Interviewer: A phenylalanine on a loop stands out at this site on the target, an acyl dehydratase from Hoeflea. Our binder is a nanobody, with residues numbered sequentially along each chain.

The target sequence: MKIELSATWTPSQQEFDLFARISGDDNPIHVDPDFSARTAFGRTVSHGMLIYTKLWGLLIASHPEIRQMGQTMMFPNPCYTGEPVELTVSGECPGTLSVRAARTADGAELLVGETEVA

The starting nanobody: QVQLQESGGGLVQPGGSLRLSCAASGFTSSISESRWYRQAPGEEREFVAFIYNRNGSTNYADSVKGRFTISRDNGKNTLYLQMNSLKPEDTAVYFCVAIYGMYGASWGQGTQVTVSS

Co-folded model of the target and the binder:
């Protein structure tokens, strides 16, 4: 079965805060706008795994029967609140799906990875 | 690692112009964003401008829009801030910043800009 999915996601502070509560990772860079304003980034940045959660959610919304068998991913650039992200999932099931998140403003990759599915 | 060195600060009269430079060295191919911040004495550091290195897309703080221009020379790994129509409230130490990777950032040491009549 061939899979080709895409969506645009604009990250919100509420999503970062919720993910911090669920994951237990409440590092101030994700959840404290005042702290983050004093860093080089100037604003809060997403957890890497929240980005993956959005990609997986895109897949499962269309294909709820699919099971994840494994994944690899890397996070080349920061994901900021308010900056739209293009999410793409493509490949074969059963098999390997390519997952990708990129900022629409400059095309910089925020997540690049593969997930094995059955 | 990325190292940054700023230059071009100085004393200027209101309405004058300055051009700040920031030379980058080290793993400069990994830099995806470049920024200017400034800090006046007794104030919090504030955002001035950024540029996305991939496509040159820019953004500015409202207080400097139309007066300041951020740019890069890719061949020289140099970031610029052209500052026109300078006002006394622009007096600050100006810092350049490079962002590389998910959590990587380097700051310059700062260059003083003083606007006084």
């Amino acid at each position: 079965m061939k899979i080709e999915l895409s969506a645009t996601w604009t990250p919100s502070q509420q999503e970062f805060d919720l993910f911090a509560r669920i994951s237990g990772d409440d590092n101030p860079i994700h959840v404290d706008p005042d702290f983050s304003a004093r860093t080089a980034f100037g604003r809060t940045v997403s957890h890497g795994m929240l980005i993956y959660t959005k990609l997986w959610g895109l897949l499962i919304a269309s294909h709820p029967e699919i099971r994840q068998m494994g994944q690899t991913m890397m996070f080349p650039n920061p994901c900021y609140t308010g900056e739209p992200v293009e999410l793409t999932v493509s490949g074969e099931c059963p098999g390997t799906l390519s997952v990708r998140a990129a900022r629409t403003a400059d095309g910089a990759e925020l997540l690049v990875g593969e997930t094995e599915v059955a | 690692q990325v190292q940054l060195q700023e230059s071009g600060g100085g004393l200027v009269q209101p309405g004058g112009s300055l051009r700040l430079s920031c030379a980058a060295s080290g793993f400069t191919s990994s830099i995806s964003e470049s920024r200017w911040y400034r800090q006046a004495p007794g104030e919090e550091r504030e955002f001035v401008a950024f540029i996305y290195n991939r496509n040159g897309s820019t953004n500015y703080a409202d207080s400097v829009k139309g007066r300041f221009t951020i740019s890069r020379d890719n061949g020289k790994n140099t970031l610029y801030l052209q500052m026109n129509s300078l006002k006394p409230e622009d007096t600050a130490v100006y810092f350049c910043v490079a962002i590389y990777g998910m959590y990587g950032a380097s700051w310059g040491q700062g260059t003083q800009v003083t606007v006084s009549s």

How do they meet?

Designer: That residue is the target's Phe41, and the binder's Arg35 and Ile99 lie against it. Framework residues cover the neighbouring target Ala40, CDR2 faces the target's loop around Asp106, and CDR3 reaches its Phe75 and Pro78. All structures and outcomes here are computed, not measured, and real binding may differ.

Interviewer: What happens with Asn55His, in CDR2?

Designer: The modelled interface deteriorates sharply. The binder's Asn55 hydrogen-bonds to the backbone of target Ala105 and rests against Asp106. With histidine, no reliable pose emerges, perhaps because a bulkier ring cannot put its polar atoms where the amide does. The starting design remains the incumbent.

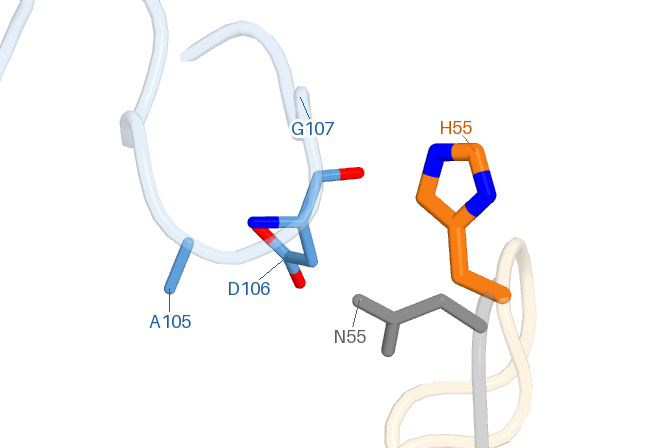
Asn55His beside target Ala105, Asp106 and Gly107, with the old side chain gray, the new one orange and target residues blue. In every panel, a dashed line is a polar contact in that particular model; the text follows the consensus of the predictions, so the two can differ.

Interviewer: And Ser57Leu, in the same loop?

Designer: It comes out ahead in the prediction and becomes the incumbent. Serine only grazes target Ala105, and leucine makes no consistent contact with the target, so the contacts do not explain the gain.

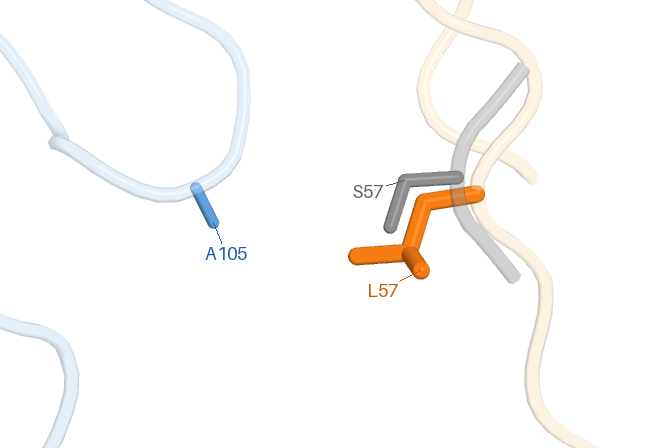
Ser57Leu near target Ala105.

Interviewer: What does Gly101Asp do in CDR3?

Designer: It is expected to hurt badly, and glycine stays. The glycine lightly touches the target loop from Phe75 to Pro78, while the aspartate candidate has no dependable placement. That stretch offers no positive side chain, so a carboxylate might lose its surrounding water with little in return.

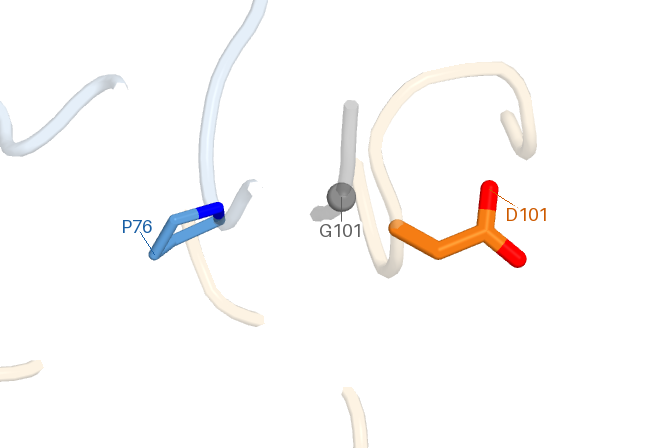
Gly101Asp near target Pro76.

Interviewer: How about Arg35Met, in CDR1?

Designer: The modelled interaction gets much weaker, so the swap is dropped. The binder's Arg35 lies against target Phe41 and hydrogen-bonds to Tyr80 and to the backbone of Ala40 and Phe41. Methionine is long too, but cannot donate those bonds, which probably explains why the complex becomes uncertain.

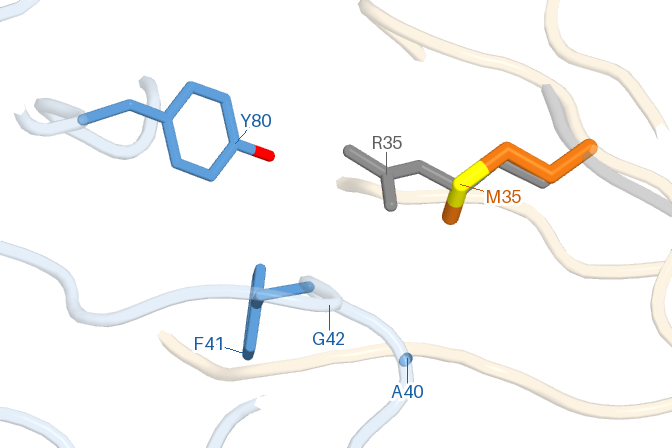
Arg35Met laid onto the earlier design's pose, with target Ala40, Phe41, Gly42 and Tyr80.

Interviewer: Where does Met102Ser, in CDR3, land?

Designer: Behind the incumbent in the prediction. Methionine nestles against target Gly48 and Phe75. Serine gives that up for a hydrogen bond to the Phe75 backbone, and the binder's Tyr103 gains one to the backbone of target Ser46. These bonds apparently fail to repay the lost packing, so methionine is retained.

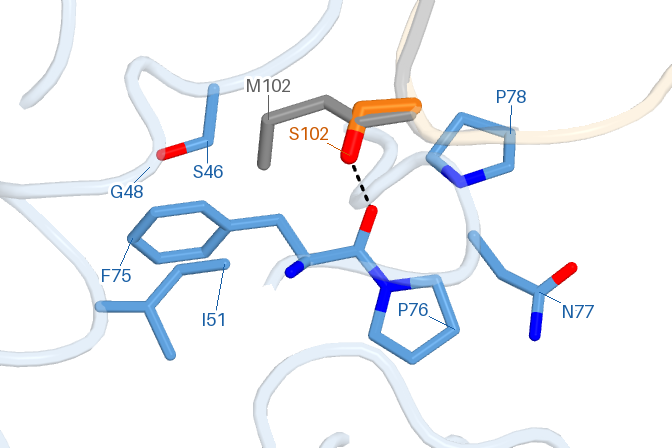
Met102Ser among target Ser46, Gly48, Phe75 and Pro78.

Interviewer: What about Tyr103Ser, next door?

Designer: The modelled interface deteriorates. In the incumbent, this tyrosine leans on target His30 and Val45, whereas serine merely brushes Phe41. Both carry a hydroxyl, so the ring and its reach seem to matter. Tyrosine stays.

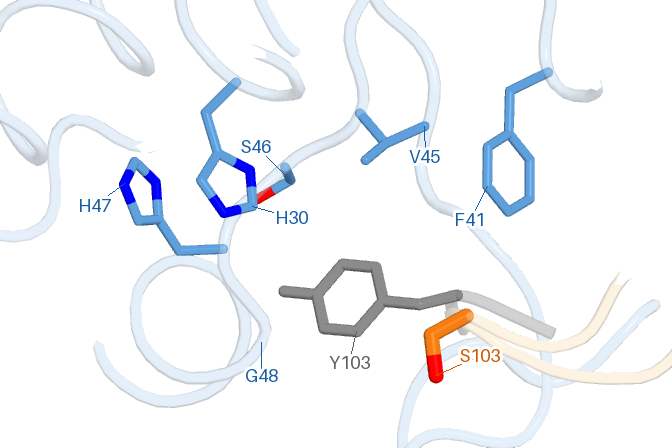
Tyr103Ser with target His30, Phe41 and Val45.

Interviewer: How does Arg54Pro fare in CDR2?

Designer: It falls far behind in the prediction and is set aside. The binder's Arg54 hydrogen-bonds to the backbone of target Asp106 and lies along Gly107 and Ala108. With proline there is no convincing pose. Proline lacks that reach and also restricts the backbone, and either could be responsible.

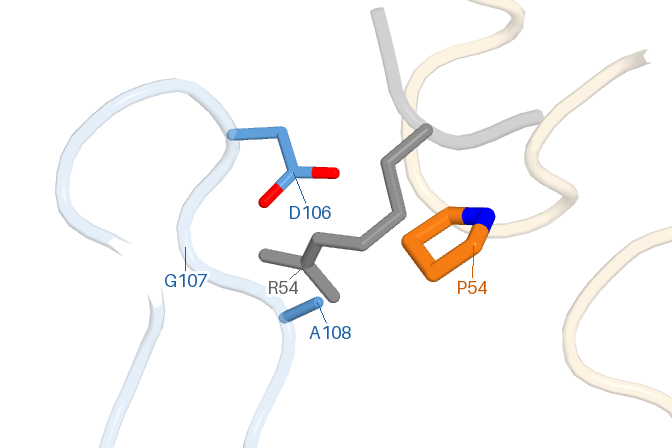
Arg54Pro beside target Asp106, Gly107 and Ala108.

Interviewer: And Tyr103Asn?

Designer: The modelled interaction gets weaker, leaving the incumbent in place. Like serine, asparagine loses the contacts with target His30 and Val45 and only skims Phe41. Two small polar residues now suggest that this position needs a broad side chain to span the gap.

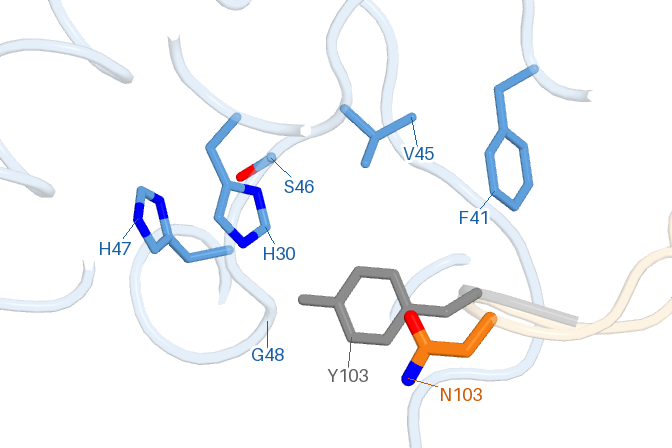
Tyr103Asn with target His30, Phe41 and Val45.

Interviewer: What comes of Met102Gln?

Designer: It comes out about level in the prediction, so methionine stays. Glutamine still rests on target Phe75, though no longer on Gly48, and the binder's Tyr103 gains a hydrogen bond to the backbone of target Ser46. Set against serine, this suggests that a long, flexible side chain can serve even with a polar tip.

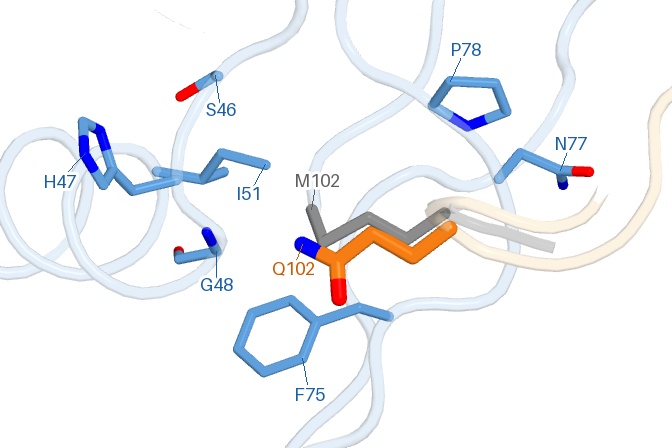
Met102Gln among target Ser46, Gly48 and Phe75.

Interviewer: What is the outcome for Arg35Asp?

Designer: The modelled interface deteriorates severely, and arginine is kept. No trustworthy pose replaces the one in which it bonds to target Ala40, Phe41 and Tyr80. Aspartate is short and negative, a poor partner for backbone carbonyls. Together with methionine, it points to a need for both length and hydrogen-bond donors.

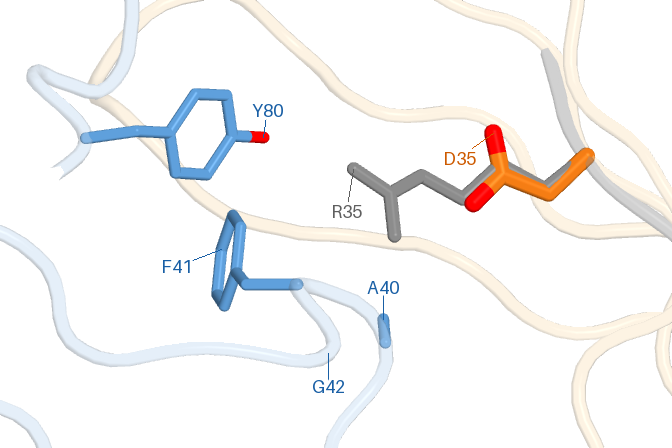
Arg35Asp laid onto the earlier design's pose, with target Ala40, Phe41, Gly42 and Tyr80.

Interviewer: And Gly101Ser?

Designer: The modelled interaction gets stronger, and this candidate takes over as incumbent, carrying Ser57Leu with it. Serine touches the target only lightly, at Phe41 and from Phe75 to Pro78. Nearby, the binder's Tyr103 gains a hydrogen bond to the backbone of target Gly48, while its Ile99 loses contact with target Ala40. A small neutral side chain may settle CDR3 without the cost of aspartate's charge.

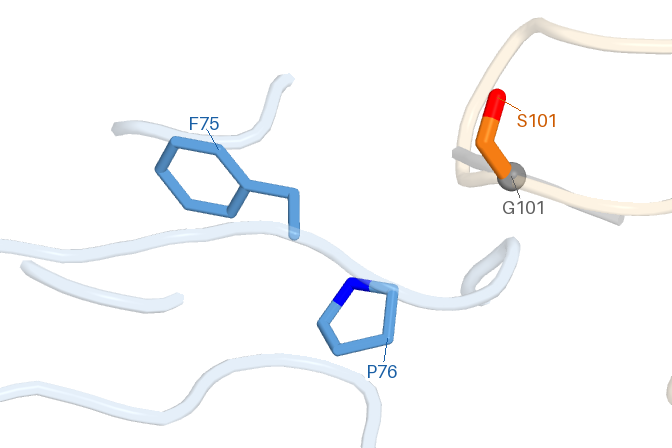
Gly101Ser near target Phe75 and Pro76.

Interviewer: What about Ala105Met, in the binder's CDR3?

Designer: That swap is expected to hurt a great deal and is not kept. Alanine just reaches target Ala40 and Phe41, and with methionine the binder has no clear placement. A faint contact need not mean spare room: the longer side chain may crowd the target loop or disturb CDR3 itself.

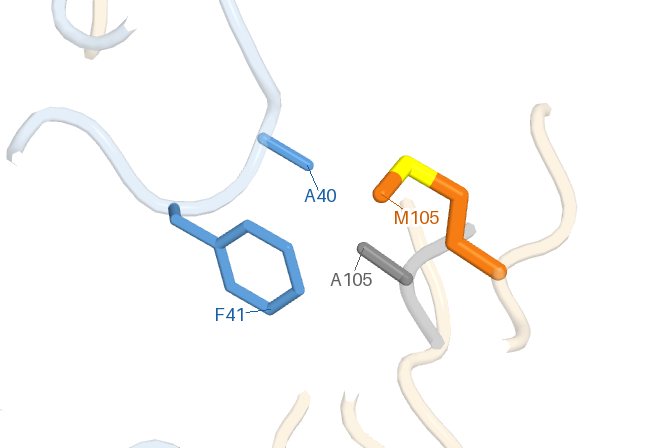
The binder's Ala105Met beside target Ala40 and Phe41.

Interviewer: How does Met102Tyr compare?

Designer: It comes out behind in the prediction. The incumbent's methionine sits against target Gly48 and Phe75, with a backbone-to-backbone hydrogen bond to Phe75. Tyrosine keeps the packing and bonds to the backbone of target Ser46 and Gly48, but the binder's Tyr103 loses its own Gly48 bond and its contact with target Val45. The new ring seems to gain at its neighbour's expense, so methionine remains.

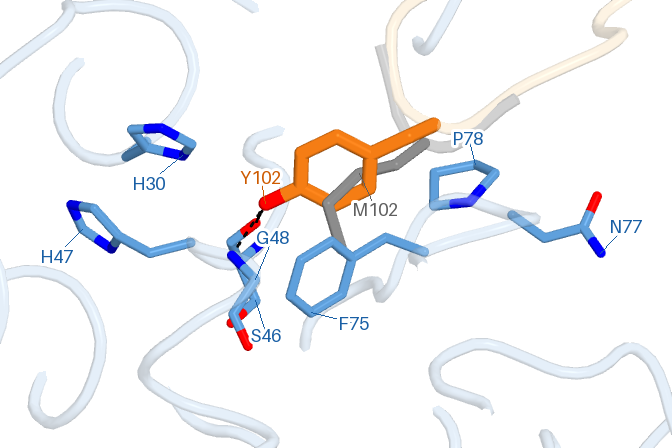
Met102Tyr among target His30, Ser46, Gly48 and Phe75.

Interviewer: What does Tyr52Gln do in CDR2?

Designer: The modelled interaction gets far weaker, and the incumbent stands. The binder's Tyr52 hydrogen-bonds to target Glu83 and presses against Arg103 and Asp106. The glutamine candidate yields no reliable complex. An amide can donate a hydrogen bond, but presumably cannot replace the ring's length and flat face.

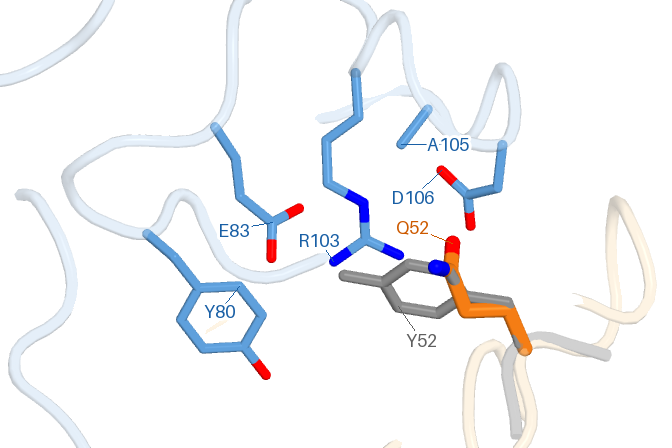
Tyr52Gln laid onto the earlier design's pose, with target Tyr80, Glu83, Arg103 and Asp106.

Interviewer: And Tyr52Gly?

Designer: It also trails far behind in the prediction and is discarded. Glycine leaves nothing to reach target Glu83 or cover Arg103 and Asp106, and again the pose is uncertain. Both swaps remove the ring and hydroxyl together, so their contributions cannot be separated.

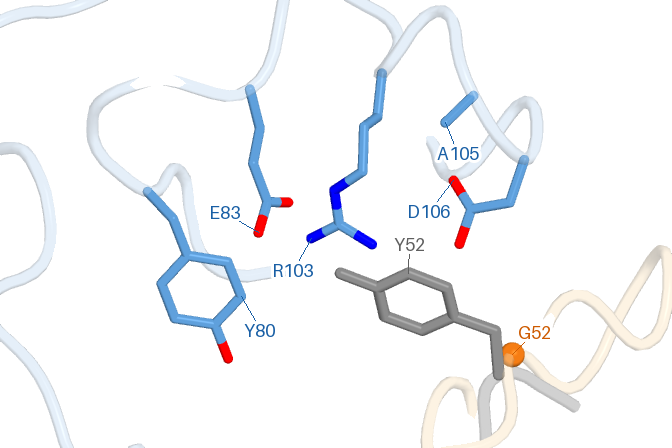
Tyr52Gly with target Tyr80, Glu83, Arg103 and Asp106.

Interviewer: What happens with Ser32Gly, in CDR1?

Designer: The modelled interface improves, making this the incumbent, with both earlier swaps retained. Serine's hydrogen bond to target Asn77 fades to a light touch, and the binder's Glu33 loses its salt bridge to target Arg103. Those losses cannot account for a gain. Glycine might let the loop adopt an easier shape, but that is conjecture.

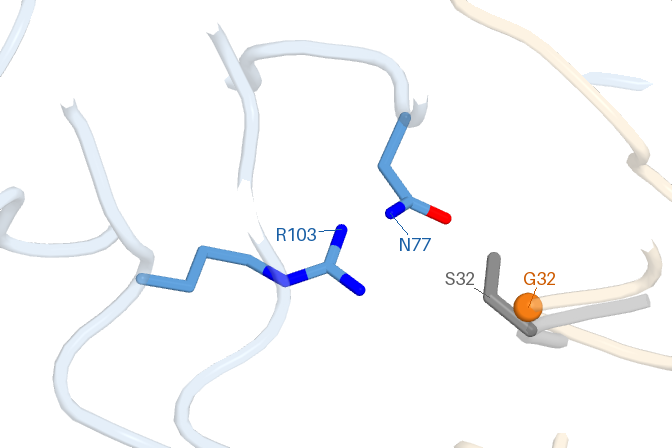
Ser32Gly with target Asn77 and Arg103.

Interviewer: How about Val97Tyr, at the base of CDR3?

Designer: It is expected to hurt heavily, so valine stays. Valine fits against target Ala40, as do the binder's Tyr37 and Trp107. The tyrosine candidate has no credible pose, probably because another large ring overfills that corner.

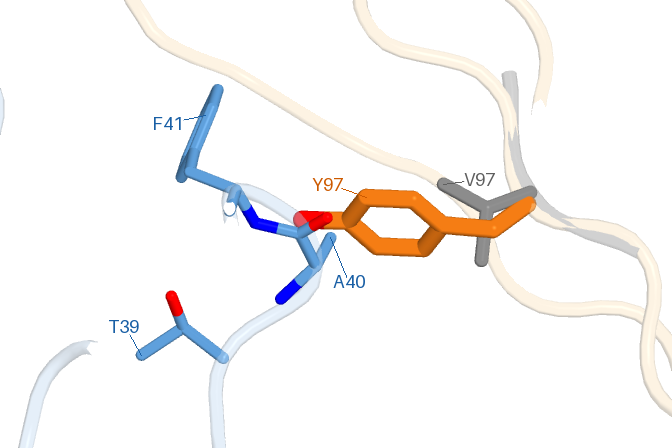
Val97Tyr laid onto the earlier design's pose, with target Thr39, Ala40 and Phe41.

Interviewer: What does Gly104Met bring in CDR3?

Designer: The modelled interface is essentially unchanged. Methionine, like glycine, only grazes target Phe41, suggesting that its bulk lies mostly outside the interface. The binder's Met102 picks up a contact with target Pro78, without a clear benefit, and the incumbent holds.

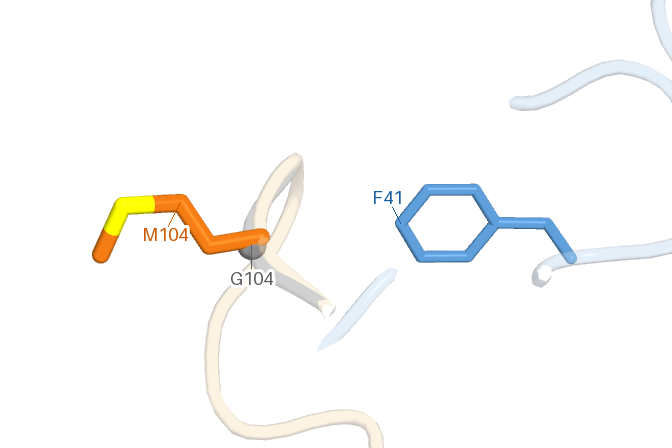
Gly104Met near target Phe41.

Interviewer: And Gly104Ser?

Designer: It is expected neither to help nor to hurt, and glycine stays. Serine has the same faint contact with target Phe41. The position appears to accept a small polar side chain as readily as a longer hydrophobic one.

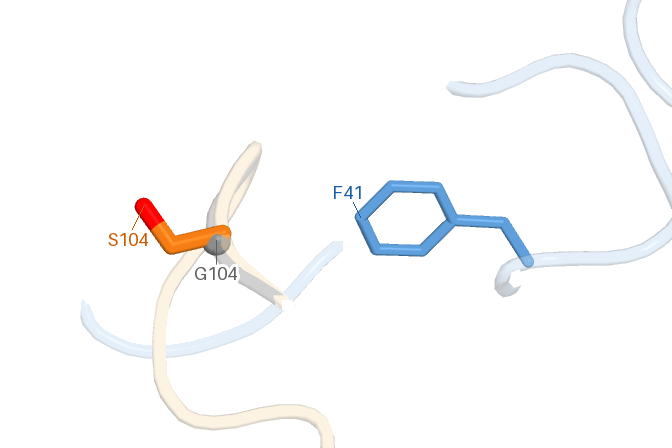
Gly104Ser near target Phe41.

Interviewer: Which design is best overall?

Designer: Ser32Gly/Ser57Leu/Gly101Ser, which comes out far ahead of the start in the prediction and has a confidently modelled interface. All three swaps fall at positions that end up with little or no direct target contact.

Its sequence: QVQLQESGGGLVQPGGSLRLSCAASGFTSSIGESRWYRQAPGEEREFVAFIYNRNGLTNYADSVKGRFTISRDNGKNTLYLQMNSLKPEDTAVYFCVAIYSMYGASWGQGTQVTVSS

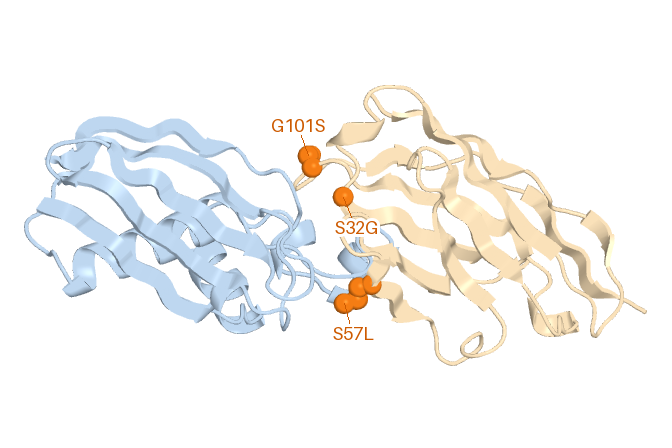
The whole final complex, with the target pale blue, the binder pale orange and the side chains that differ from the start as orange spheres.

Interviewer: So what does this target want from a binder?

Designer: The predictions favor side chains that reach the exposed backbone of its loops, backed by close packing. At the target's Phe41, that means the binder's Arg35 as a long hydrogen-bond donor, with Ile99 alongside. Target Ala40 takes a compact Val97, together with Tyr37 and Trp107. The binder's Glu33 bonds to target Tyr80 and its Arg45 to the backbone of target Arg38, though no swap tests these framework residues, Glu33 or Ile99.

In CDR2, they favor the aromatic Tyr52 for target Glu83, Arg103 and Asp106, with Arg54 and Asn55 bonding to the target backbone at Asp106 and Ala105. In CDR3, they favor a small neutral serine at 101, a flexible methionine or glutamine at 102 against target Phe75, and Tyr103's ring against target His30 and Val45. Glycine at binder position 32 and leucine at 57 are preferred for unclear reasons, while 104 is tolerant.

They argue against replacing the binder's Arg35 or its CDR2 anchors, adding bulk at its positions 97 or 105, placing a negative charge at 101, shrinking 102 or 103, or putting a ring at 102. Extra hydrogen bonds alone are not expected to help when they cost the packing around them.